# Swapping side chains in a minibinder against a TIGR04076 family protein

The target was a bacterial TIGR04076 family protein.

Target sequence: MATDPGIGYRIIAVVTGVKGECSAGHKTGDRFDISCYDCGGLCGFFYHDMFPNLMTFQFGGDLPWWDGNTITVQCPDMDNQVTIRLEREMRT

Starting binder sequence: GYSYDNEAKNALLIVVEPDPDEEYRYILAFYKKDEDGNFVKGPGALPMSAYSQEAVAAMVRDDMTWAIRRAPYDVNVVIVEEDGKILIFFFFN

The predicted pose of the binder on its target:
């Protein structure tokens, strides 16, 4: 089990949509913590694909099409596309 | 300050610097541009091991190119070495 060192923002992921059937078993409504150190149970392919976005998001970067402290990312499998919403917040 | 491209309102800066306490260890800090055009550092920094600082910078550039591949913007990437740090600017026009 990975240990989260508690650096950067805390990030909570929610699966907001699944187009077809996810081979990793993700379902709409699934909710978990995620970070650069702990995938939180996210599909390995999806986590790998989105890791640069996660890295930027966790440590306070922005991209101009992001909505502040809430972003949406999508699995690259266009047939069974999983969509997740990530929310970042200060750790206490 | 950081003023290598003054035309873009939206920018990301990633700063790579050596960890002062550990060989082959580097620290990535992420900055966003505020309303006044100043780069403001985000919380914490990401430590990373690599054979060189340049290898970290190259990996960051490649990873971010992937992350922004669907950007609805023209993206200019500028890499500058300053005071033992590598500064990687992404300007969105």
């Amino acid at each position: 089990m990975a240990t989260d060192p508690g650096i950067g923002y805390r990030i909570i992921a929610v699966v907001t949509g699944v187009k077809g059937e996810c081979s990793a078993g993700h379902k709409t409504g699934d909710r978990f913590d995620i970070s650069c150190y702990d995938c939180g149970g996210l599909c390995g392919f999806f986590y790998h694909d989105m890791f640069p976005n996660l890295m930027t998001f966790q440590f306070g970067g922005d991209l101009p099409w992001w909505d502040g402290n809430t972003i949406t990312v999508q699995c690259p499998d266009m047939d069974n596309q999983v969509t997740i919403r990530l929310e970042r917040e200060m750790r206490t | 300050g950081y003023s290598y491209d003054n035309e873009a309102k939206n920018a990301l800066l990633i700063v790579v610097e050596p960890d002062p306490d550990e060989e082959y260890r580097y620290i990535l800090a992420f900055y966003k541009k505020d309303e006044d055009g100043n780069f403001v550092k985000g919380p914490g920094a990401l430590p990373m091991s690599a054979y060189s600082q340049e290898a970290v910078a190259a990996m960051v550039r490649d990873d971010m190119t992937w992350a922004i591949r669907r950007a609805p913007y023209d993206v200019n990437v500028v890499i500058v070495e300053e005071d033992g740090k590598i500064l990687i600017f992404f300007f969105f026009n």

All structures and binding effects described here were computed rather than measured.

## 1. I27->L/D74->P

The mutant I27->L/D74->P was predicted to bind better than the starting design and became the parent sequence. Neither strand position 27 nor loop position 74 touched the target steadily, before or after. The effect may have been indirect: in the binder's helix, D63 gained contact with target M55, and W66 with target P52.

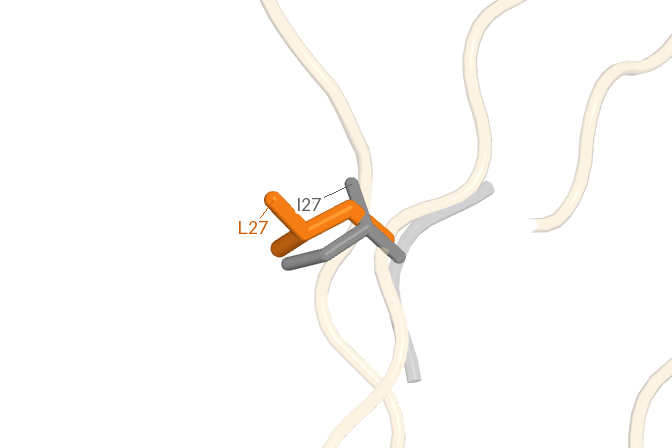
I27->L, with the old side chain gray and the new one orange; target residues, otherwise blue, are too distant to appear. Here and below, any dashes link polar atoms that lie close in one sampled model; the discussion ignores those that don't recur across predictions.

## 2. L12->T/A71->F

With L12->T/A71->F, predicted affinity decreased. The strand residue L12 had rested against target T56 and G61, whereas threonine hydrogen-bonded to the backbone of target D62. In the helix, F71 reached target P64 as well as W65, but binder K32 lost its salt bridge to target D62. The new contacts apparently did not repay the losses.

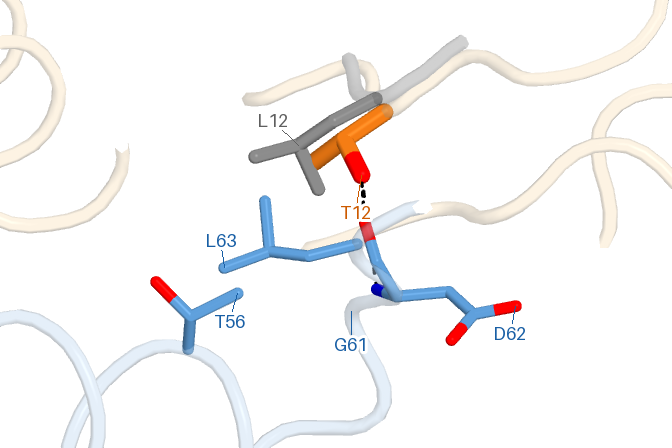
L12->T beside target T56, G61, D62 and L63.

## 3. K32->R/G42->Y

K32->R/G42->Y came out far behind in the prediction. The strand residue K32 had paired with target D62, while loop residue G42 grazed target F59 and G60. The mutant could not be placed reliably on the target, so crowding by the larger side chains is only a guess.

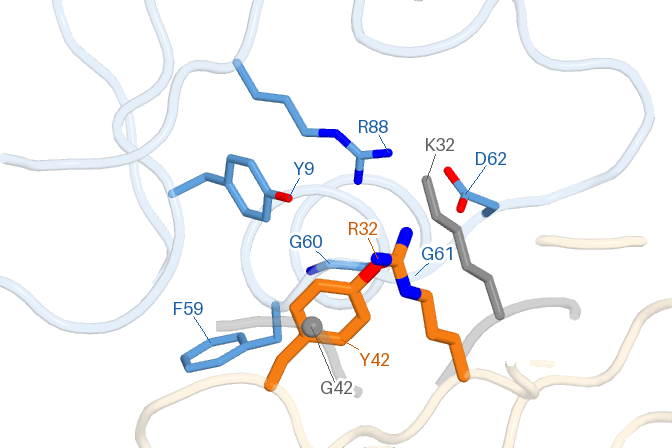
K32->R and G42->Y near target Y9, F59, G60, D62 and R88.

## 4. P43->I/A67->R

The modelled interaction got much weaker with P43->I/A67->R. In the loop, I43 kept proline's contacts with target G8 and Y9, added F59 and M90, and formed a backbone hydrogen bond with F59. In the helix, R67 hydrogen-bonded to target H48, but neighbouring W66 lost its hydrogen bonds to target D49. Added contacts may come at the expense of existing ones.

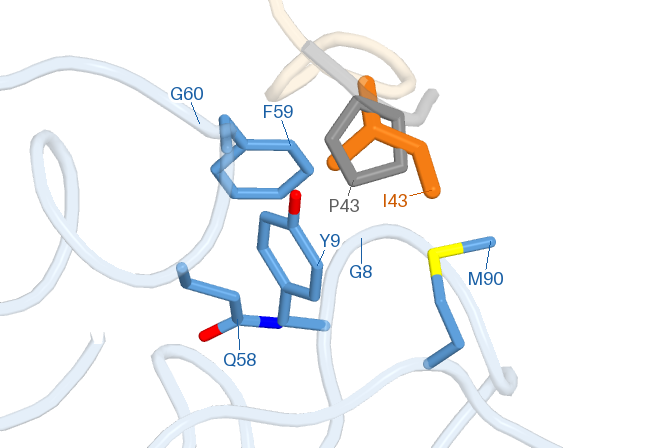
P43->I among target G8, Y9, F59 and M90.

## 5. L12->K/Y73->L

L12->K/Y73->L was predicted to be severely damaging. Binder L12 had lain against target T56 and G61, and loop residue Y73 had brushed target P64 and W65. No dependable complex emerged. Burying a charge in place of leucine could be costly, although the loss of the aromatic ring may also have mattered.

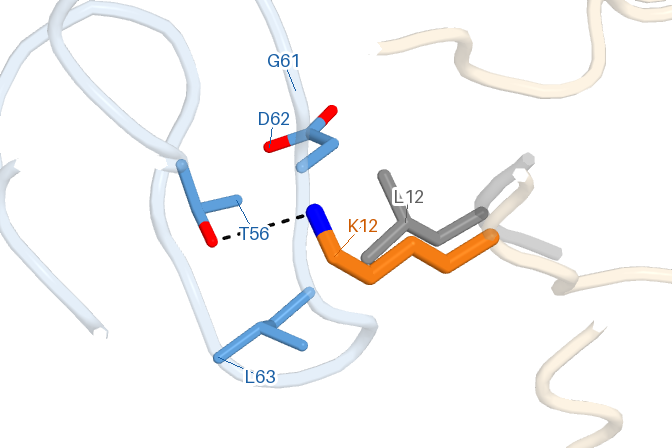
L12->K with target T56, G61, D62 and L63.

## 6. D63->S/A71->I

The helix mutant D63->S/A71->I was predicted to bind worse. The shorter serine retained target P52 but no longer reached M55, while isoleucine met only target W65, as alanine had. The backbone of binder A67 also lost a hydrogen bond to target N53, suggesting a less snugly seated helix.

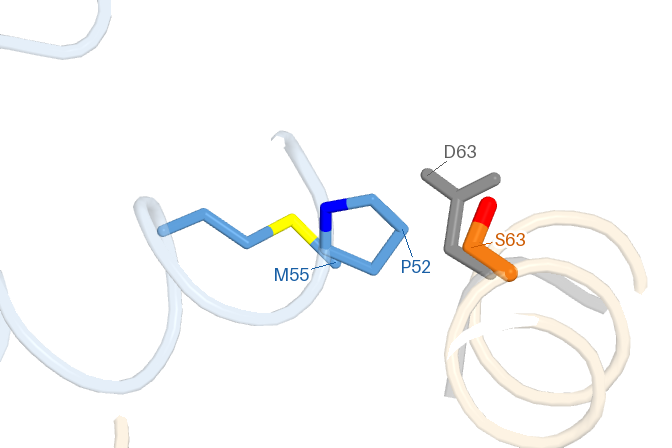
D63->S next to target P52 and M55.

## 7. K32->Q/A45->G

Predicted affinity decreased sharply for K32->Q/A45->G. Glutamine replaced the salt bridge to target D62 with a hydrogen bond to its backbone, and loop position 45 still only skimmed target I7 and F59. Several helix contacts disappeared too. Glycine may have loosened the loop, but its effect cannot be separated from glutamine's.

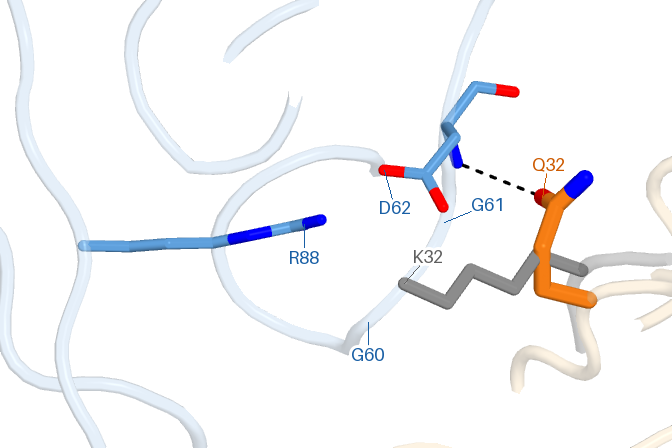
K32->Q facing target G60, G61, D62 and R88.

## 8. A45->T/P72->K

A45->T/P72->K came out ahead in the prediction, and both loop swaps joined the parent sequence. Their own contacts do not explain why: T45 remained marginal to target I7 and F59, and K72 gave up proline's contact with target W65. The binder may have settled differently, since its L46 now met target C36 and its M64 met target P52 and M55.

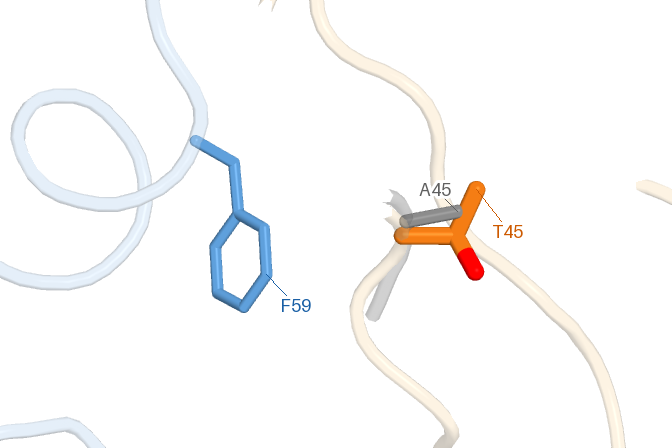
A45->T near target F59.

## 9. G44->M/I68->V

The mutant G44->M/I68->V was predicted to bind far worse than the updated parent sequence. Where the loop glycine had hardly touched the target, methionine lay against G8, Y9, F59 and M90. The smaller helix residue V68 kept target W65 but lost L63. Binder L12 and F30 also parted from target T56 and M55, respectively, hinting that the sheet had shifted.

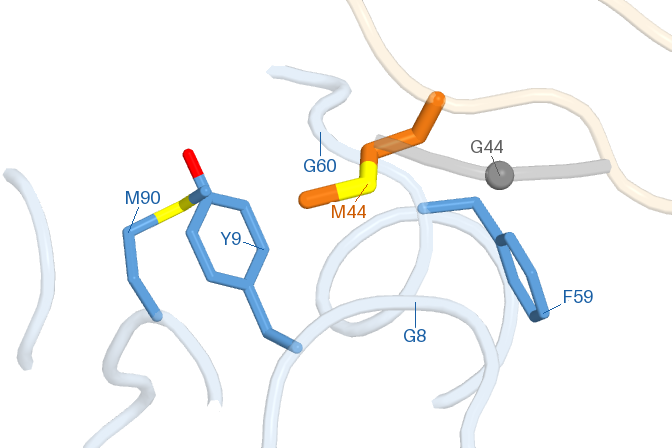
G44->M among target G8, Y9, F59 and M90.

## 10. K32->N/F92->M

K32->N/F92->M was predicted to be tolerated, with essentially no change, and was not carried forward. Asparagine traded the salt bridge for hydrogen bonds to target G60 and D62, and removed a positive charge near target R88. On the last strand, methionine preserved phenylalanine's contacts with target L63 and P64. The salt bridge therefore seemed replaceable, unless the swaps offset each other.

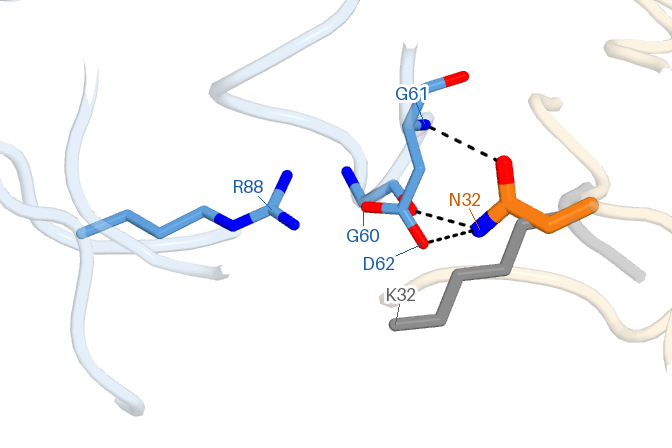
K32->N alongside target G60, G61, D62 and R88.

## 11. F30->M/R70->Q

After F30->M/R70->Q, the modelled interaction became much weaker. The strand residue M30 touched target M55, T56 and F59 just as phenylalanine had, though a flexible chain may fill that patch less well than a ring. In the helix, neutral Q70 lost arginine's salt bridge to target D49. Either change could account for the decline.

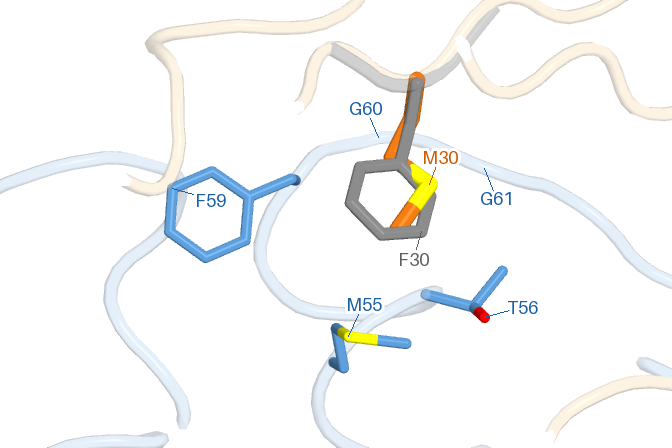
F30->M against target M55, T56 and F59.

## 12. P43->A/F92->E

P43->A/F92->E fell far behind the parent sequence in the prediction. Alanine kept target G8 and Y9 and added a backbone hydrogen bond to target F59. Glutamate held target P64 but lost L63, and binder K32 lost its salt bridge. A carboxylate probably suited this nonpolar patch poorly, and removing proline may have relaxed the loop.

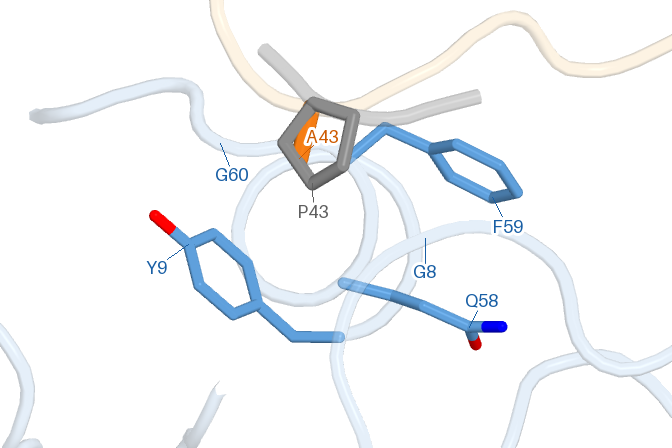
P43->A beside target G8, Y9 and F59.

## 13. I68->R/Y73->I

For I68->R/Y73->I, predicted affinity dropped steeply. Arginine stayed on target W65 but left L63, while I73 retained tyrosine's partners, target P64 and W65. Binder L46 and M64 lost target C36 and M55, respectively. This hydrophobic target loop may disfavor a charged neighbour, prefer an aromatic one, or both.

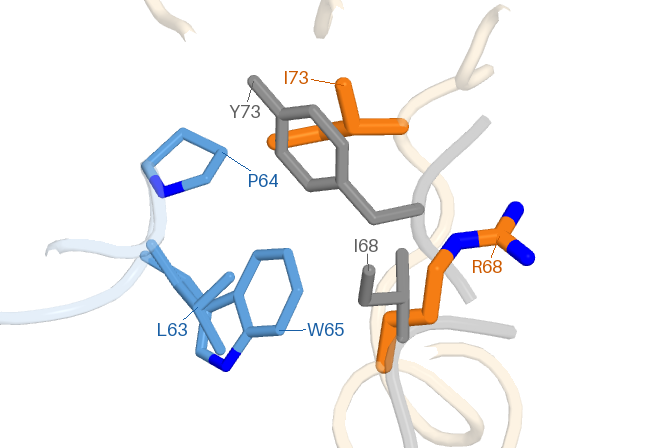
I68->R and Y73->I around target L63, P64 and W65.

## 14. P43->K/F92->W

The pair P43->K/F92->W was predicted to be highly damaging. Lysine kept target G8 and Y9, reached M90 and hydrogen-bonded through its backbone to F59. Tryptophan covered target L63 and P64 like phenylalanine, and binder K32 lost its packing against target D62. These contacts explain little, but every mutant lacking P43 fared badly, suggesting that its rigidity mattered.

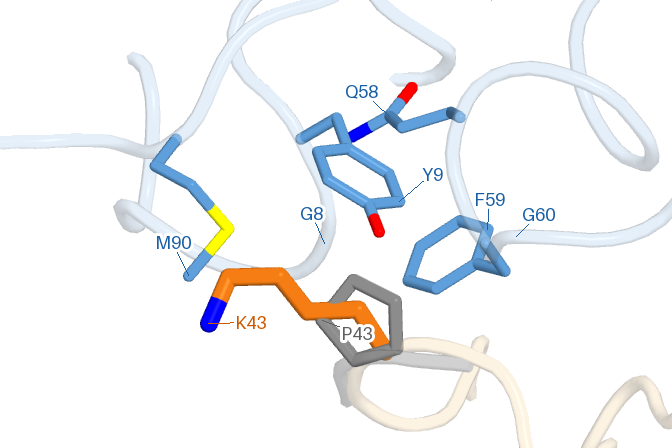
P43->K near target G8, Y9, F59 and M90.

## 15. F30->A/F92->N

F30->A/F92->N was predicted to bind much worse. Binder F30 had covered target M55, T56 and F59, and binder F92 had covered target L63 and P64. With both rings gone, no trustworthy bound arrangement was found, plausibly because too much hydrophobic surface had been removed.

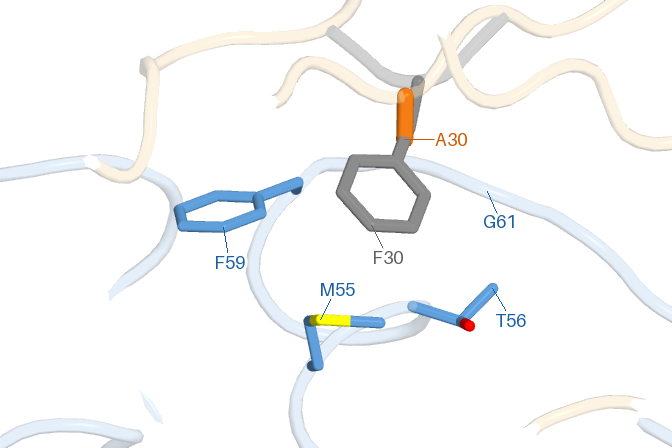
F30->A opposite target M55, T56 and F59.

## 16. W66->R/A67->I

The modelled interaction got stronger with W66->R/A67->I, and both helix swaps were kept. Tryptophan had only grazed target D49 in the parent sequence, whereas arginine formed a salt bridge with it and a hydrogen bond to its backbone. Isoleucine turned alanine's glancing contact with target P52 and N53 into steady packing. Charge pairing and fuller packing may both have helped, even though binder I68 lost target L63.

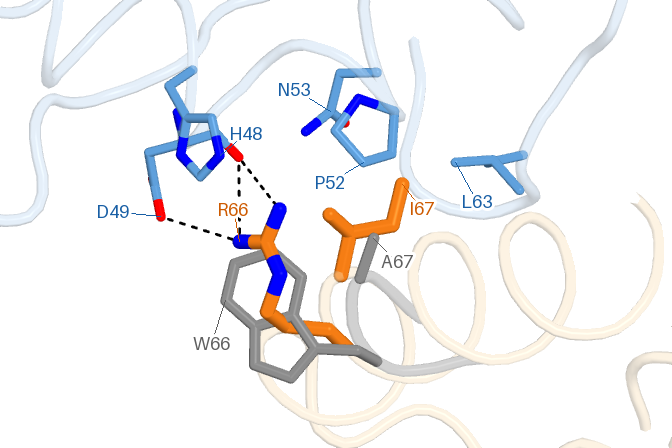
W66->R and A67->I with target H48, D49, P52 and N53.

## The final design and what the target wants

The best design combined I27->L/A45->T/W66->R/A67->I/P72->K/D74->P. It was predicted to bind far better than the start, with a confidently modelled interface.

Final binder sequence: GYSYDNEAKNALLIVVEPDPDEEYRYLLAFYKKDEDGNFVKGPGTLPMSAYSQEAVAAMVRDDMTRIIRRAKYPVNVVIVEEDGKILIFFFFN

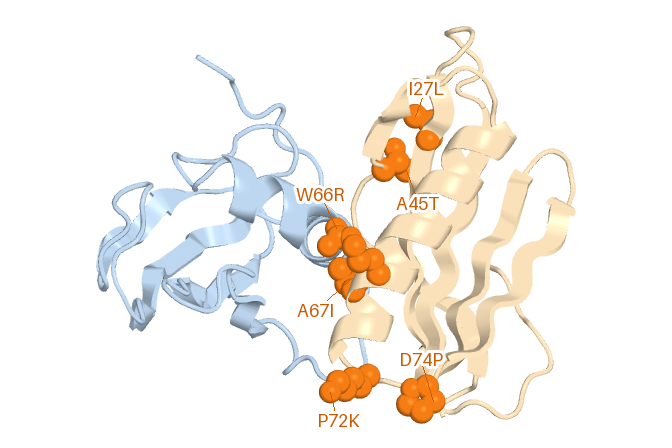
The whole final complex, with the target pale blue, the binder pale orange and side chains that differ from the start as orange spheres.

The predictions favor a largely hydrophobic binder face. Binder L12, F30, L46 and M64 cover the region around target M55, T56 and F59, while binder I68, A71, Y73 and F92 surround target L63, P64 and W65. Aromatic rings appear preferable at binder positions 30 and 73, alanine at 71, and phenylalanine or methionine at 92.

Along the binder's helix, they favor arginines at 66 and 70 facing target D49, with isoleucine at 67 against target P52 and N53. Lysine or asparagine at binder position 32 can engage target D62, and proline at 43 suits target G8 and Y9.

They argue against charges at binder positions 12, 68 and 92, bulky replacements for G42 and G44, and removing P43, even when contacts are added. Because the swaps came in pairs, each single-position preference remains an inference.